Student: The target is a bacterial DUF1292 domain-containing protein: MANENKKFVLCIENKDCDDLEIRKVYLVVPDLESEADGYLRIIDESGEDYLYPNSYFIPLQLSDEIKEVLSVSK

The starting binder is a nanobody, numbered sequentially along its chain: EVQLVESGGGLVQAGGSLRLSCAASGFTVRYNPMGWYRQAPGKQRVVVASINHYGTTNYPDSVKGRFTISRDNAKNTVYLQMNSLKPEDTAVYYCAKIKQKMTEVDHWGQGTQVTVSS

How does it sit on the target?

Tutor: It has no reliable placement. The structures and binding effects we are discussing all come from computation rather than measurement. Each trial mutates the best design so far, which we call the parent.

Student: Is K99N, in the binder's CDR3, likely to hurt the interaction?

Tutor: No, it should help, and the variant becomes the parent. The binder now takes a defined pose, with N99 hydrogen-bonding to target D18 and resting against D19. A short, neutral amide seems to suit this acidic loop, though there are no trustworthy lysine contacts to compare.

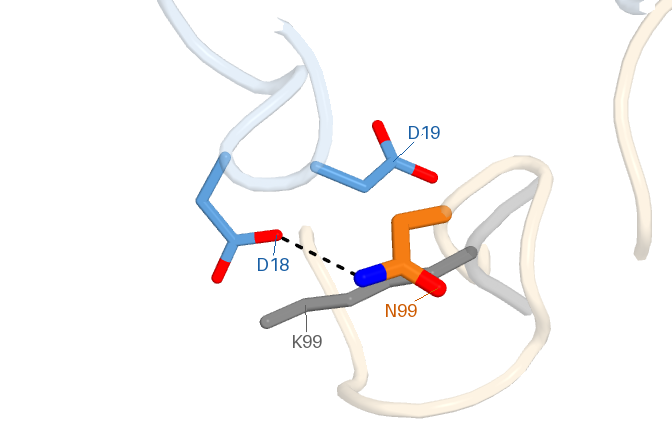
K99N beside target D18 and D19, with the old side chain gray, the new one orange and target residues blue. The close-ups each come from a single predicted structure, whose polar contacts are dashed; the text counts only contacts that most of the models share.

Student: Is K101W, also in CDR3, predicted to strengthen or weaken binding?

Tutor: To weaken it greatly, so K101 stays. The lysine forms salt bridges with target D44 and E45, lies against D19 and Y50, and hydrogen-bonds to D19 through its backbone. Tryptophan leaves the pose uncertain, plausibly because it adds bulk and removes a complementary charge.

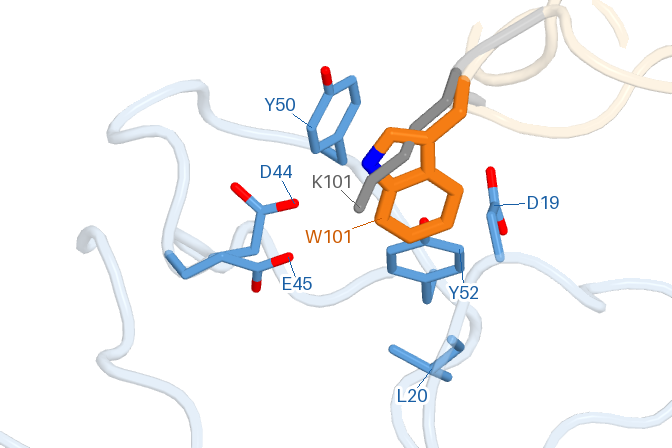
K101W laid onto the parent's pose, among target D19, L20, D44, E45, Y50 and Y52.

Student: True or false: relative to the parent, N99P would favor binding.

Tutor: False; it is predicted to disfavor binding strongly, and we keep N99. The variant cannot be placed reliably. Proline lacks the amide that bonds to target D18, and its ring may also distort CDR3.

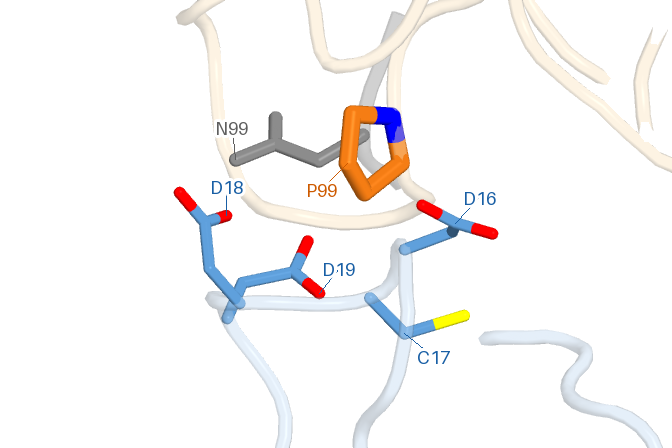
N99P laid onto the parent's pose, near target D16, C17, D18 and D19.

Student: Does the CDR3 variant D106E bind more tightly or more loosely than the parent?

Tutor: More tightly, by prediction, so it is carried forward. Binder D106 touches target D16, whereas E106 lies against C17 and D18 and hydrogen-bonds to the D18 backbone. The extra reach apparently outweighs the nearby negative charge, which now comes from target D19 as well as D18.

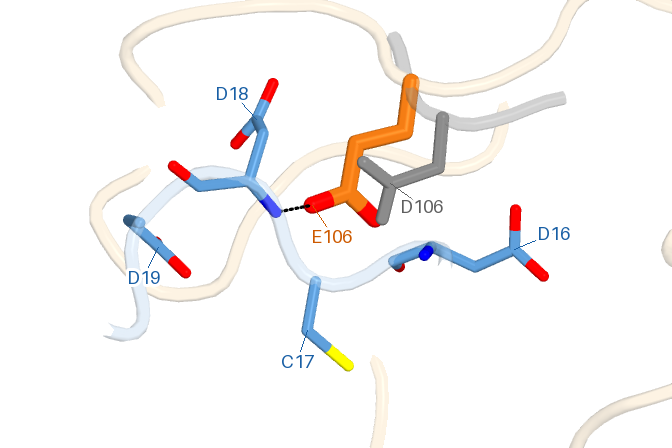
D106E beside target D16, C17, D18 and D19.

Student: Is the CDR1 variant T28L a tighter or a looser binder?

Tutor: Tighter in the model, and it becomes the parent. Threonine touches only target Y39. Leucine contacts both D37 and Y39, and its backbone hydrogen-bonds to Y39. A larger nonpolar side chain probably fits better beside that aromatic ring.

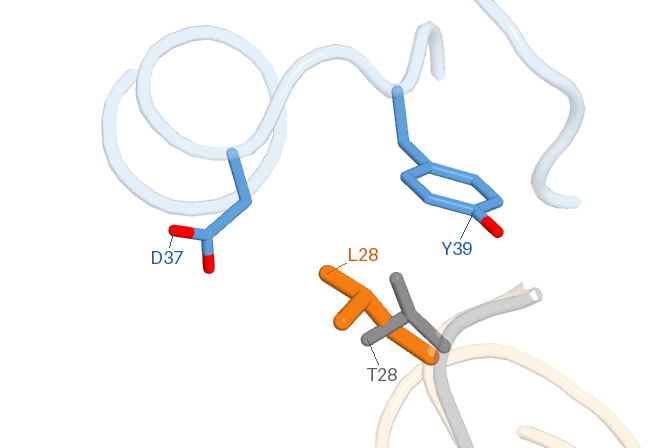
T28L beside target D37 and Y39.

Student: Assess whether L28E damages binding.

Tutor: It does; predicted binding suffers, so L28 stays. Glutamate preserves the contacts with target Y39 but loses D37, which may repel it. Elsewhere, binder E106 loses touch with target C17.

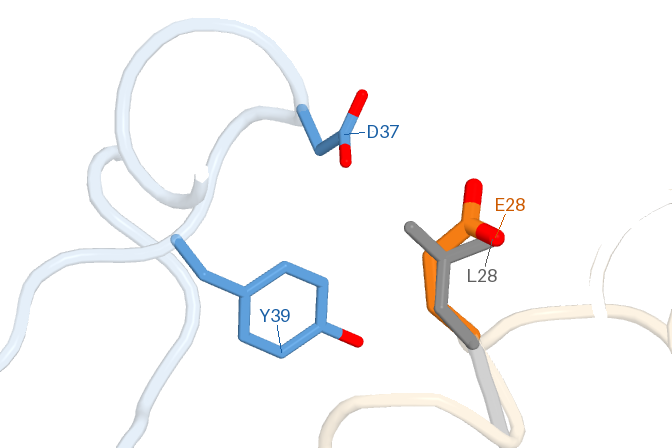
L28E beside target D37 and Y39.

Student: Is the opposite charge, L28R, likely to hurt the interaction?

Tutor: Yes, it likely hurts, and the parent stands. Arginine also keeps target Y39 and loses D37. Since both charges fall short, repulsion alone is a poor explanation; leucine's shape and nonpolar surface seem to matter.

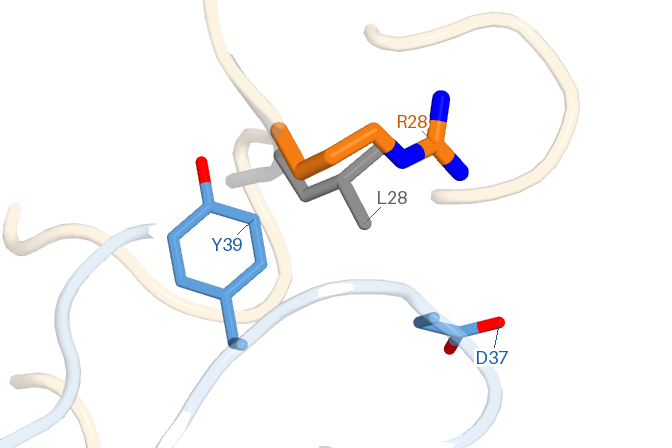
L28R beside target D37 and Y39.

Student: Is Q100Y, in CDR3, predicted to strengthen or weaken binding?

Tutor: To weaken it sharply, so we retain Q100. Glutamine lies along the target strand at Y50, L51 and Y52 and hydrogen-bonds to the L51 backbone, while its own backbone bonds to target D19. Tyrosine yields no dependable pose, perhaps because its ring cannot reproduce the amide's fit.

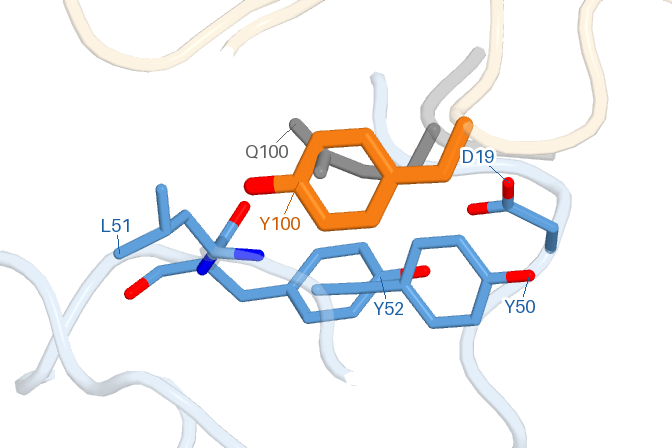
Q100Y laid onto the parent's pose, near target D19, Y50, L51 and Y52.

Student: True or false: Y31N, in CDR1, would favor binding.

Tutor: False; a large loss is predicted, and Y31 stays. Tyrosine nestles among target S34, D37, Y39 and L51, hydrogen-bonding to D37. Asparagine bonds to S34 and D37 but packs against only Y39 and L51.

Elsewhere, binder L28 loses target Y39, and binder V2 loses target D16. Binder K101 gains a salt bridge to target D19 and a hydrogen bond to S46, but these apparently cannot compensate.

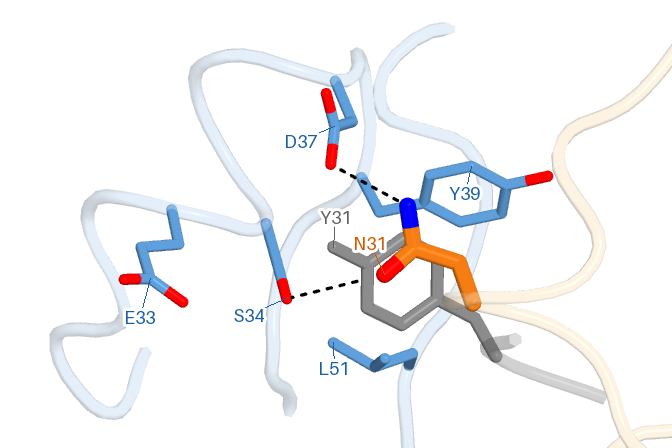
Y31N among target E33, S34, D37, Y39 and L51.

Student: Does the Q100L variant bind more tightly or more loosely than the parent?

Tutor: Far more loosely, by prediction, so Q100 remains. The pose is again uncertain. Leucine is close to glutamine in size but has no side-chain group to bond with the target's L51 backbone. Together with tyrosine, it suggests that the amide matters here.

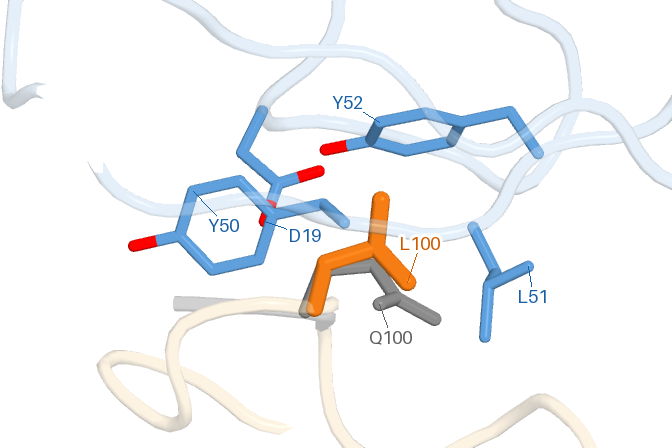
Q100L laid onto the parent's pose, near target D19, Y50, L51 and Y52.

Student: Is the CDR3 variant E104S a tighter or a looser binder?

Tutor: It is predicted to be tighter, and becomes the parent. Glutamate only grazes target D18, whereas serine hydrogen-bonds to it. A small hydroxyl donor plausibly suits this aspartate better than another negative charge does.

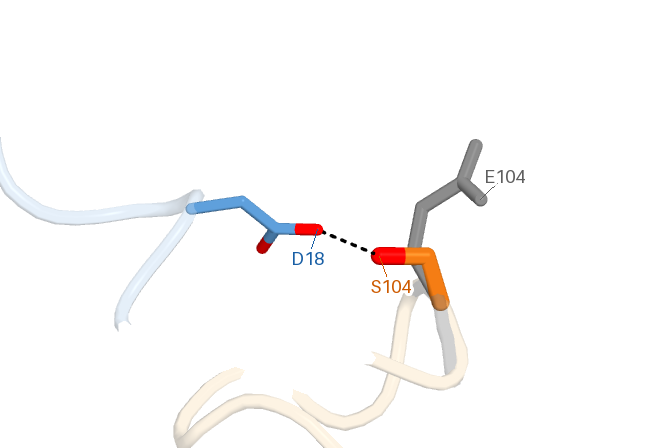
E104S beside target D18.

Student: Assess whether S104K damages binding.

Tutor: It does; modelled binding suffers, and we keep S104. Lysine rests against target D18 and forms a salt bridge with it, but the serine's hydrogen bond is gone, and binder N99 switches its bond from target D18 to D19. That rearrangement may cost more than the charge pair returns.

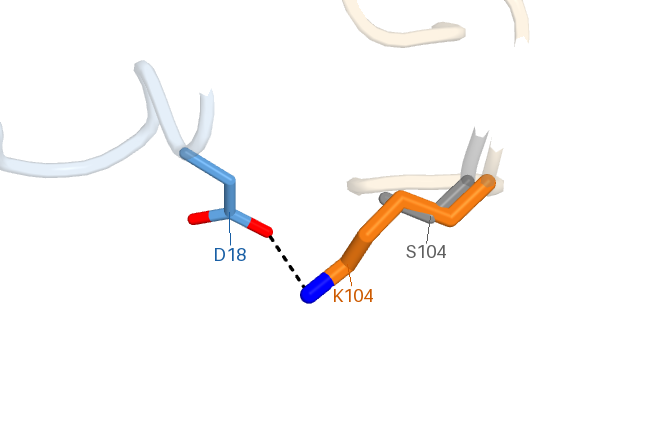
S104K beside target D18.

Student: With S104 now in the parent, is Y31N likely to hurt the interaction?

Tutor: Yes, it likely hurts badly, so the parent is unchanged. Here binder Y31 also hydrogen-bonds to the backbone of target E33. Asparagine loses that bond and the packing against S34 and D37, although it still bonds to D37 and touches Y39 and L51. A new contact between binder H53 and target L51 does not rescue it.

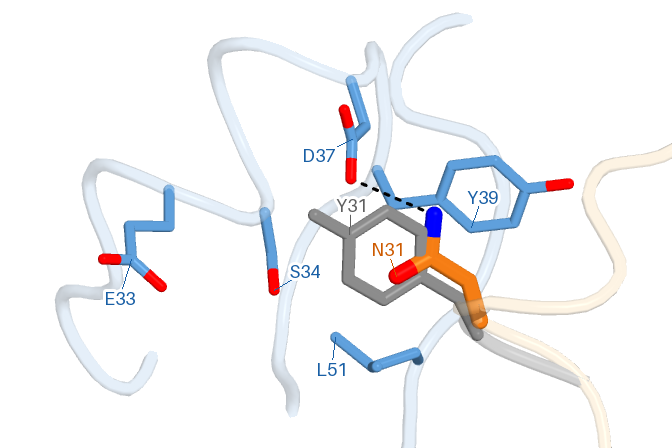
Y31N in the S104 parent, among target E33, S34, D37, Y39 and L51.

Student: Is the longer amide, Y31Q, predicted to strengthen or weaken binding?

Tutor: To weaken it greatly, and Y31 is retained. Glutamine keeps only the hydrogen bond to target D37 and the contact with Y39, while binder H53 again picks up target L51. Both amides preserve the D37 bond, so tyrosine's advantage probably lies in its broad ring and its reach between helix and strand.

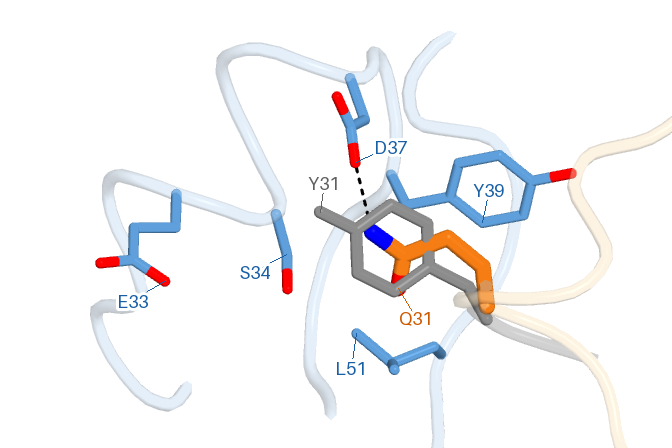
Y31Q among target E33, S34, D37, Y39 and L51.

Student: True or false: N32M, next along CDR1, would favor binding.

Tutor: False; it is expected to disfavor binding, so N32 stays. Asparagine hydrogen-bonds to target Y39, while methionine merely leans against it. Nonpolar contact seems a poor exchange for that bond.

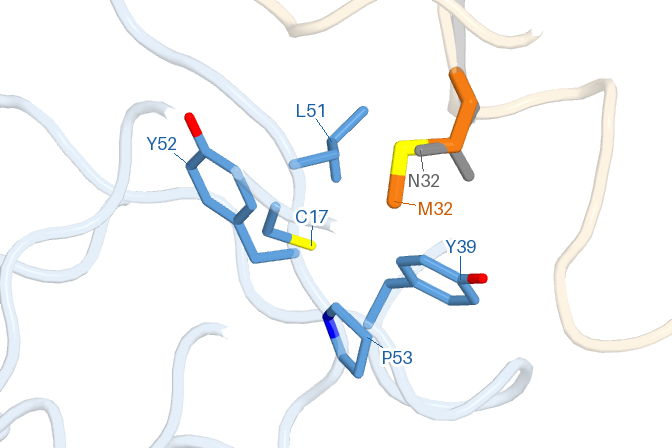
N32M among target C17, Y39, L51, Y52 and P53.

Student: Does the K101G variant bind more tightly or more loosely than the parent?

Tutor: Much more loosely in the model, so we keep K101. Glycine preserves the backbone bond to target D19 but gives up the D44 salt bridge and the packing against D19 and Y50. Binder N99 also shifts its bond from target D18 to D19, and binder E106 is no longer near D19's charge. As with tryptophan, losing the long, positive side chain is the likely cost.

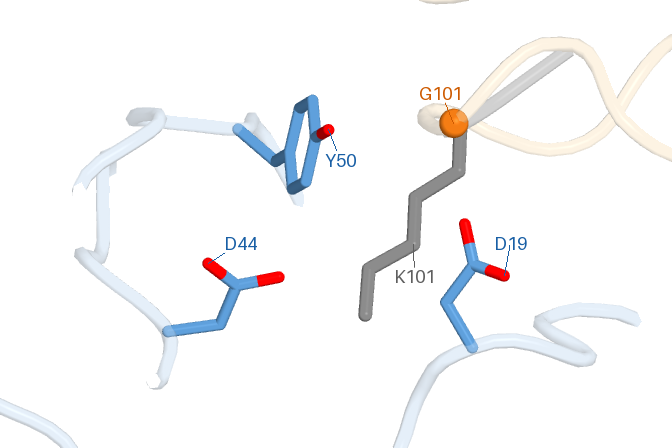
K101G beside target D19, D44 and Y50.

Student: Which design comes out best overall?

Tutor: The one carrying T28L, K99N, E104S and D106E. It has a confidently modelled interface and is predicted to bind far better than the start: EVQLVESGGGLVQAGGSLRLSCAASGFLVRYNPMGWYRQAPGKQRVVVASINHYGTTNYPDSVKGRFTISRDNAKNTVYLQMNSLKPEDTAVYYCAKINQKMTSVEHWGQGTQVTVSS

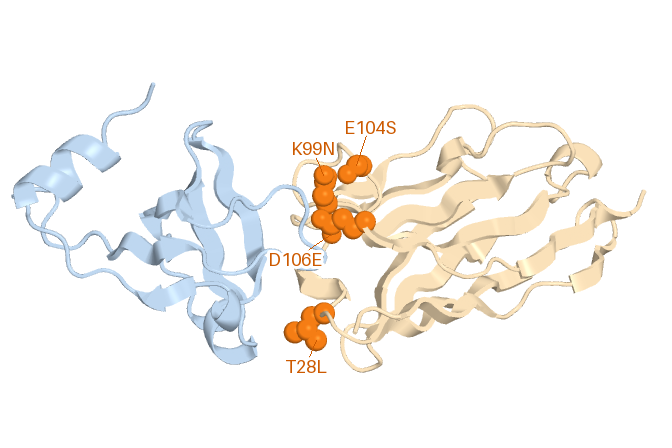
The whole final complex, with the target pale blue, the binder pale orange and side chains that differ from the start as orange spheres.

Student: What does this target want from a binder?

Tutor: Along the target's acidic D16 to D19 loop, the predictions favor small, neutral hydrogen-bond donors at binder N99 and S104, and glutamate's reach at 106. Beside the target strands, they favor the binder's Q100 amide and its long, positive K101, which pairs with target D44.

Around target D37 and Y39, they favor a CDR1 with nonpolar L28, aromatic Y31 and hydrogen-bonding N32. Binder R30 forms salt bridges with target E33 and D37, binder H53 and Y54 bond to target D49, and binder V2 and K97 meet target D16, though no trial tests those positions.

The predictions argue against charge at binder position 28, amides at 31, methionine at 32, proline at 99, tyrosine or leucine at 100, and tryptophan or glycine at 101. They also discourage adding positive charge simply because the site is acidic: at binder positions 28, 99 and 104, a well-fitting neutral side chain does better.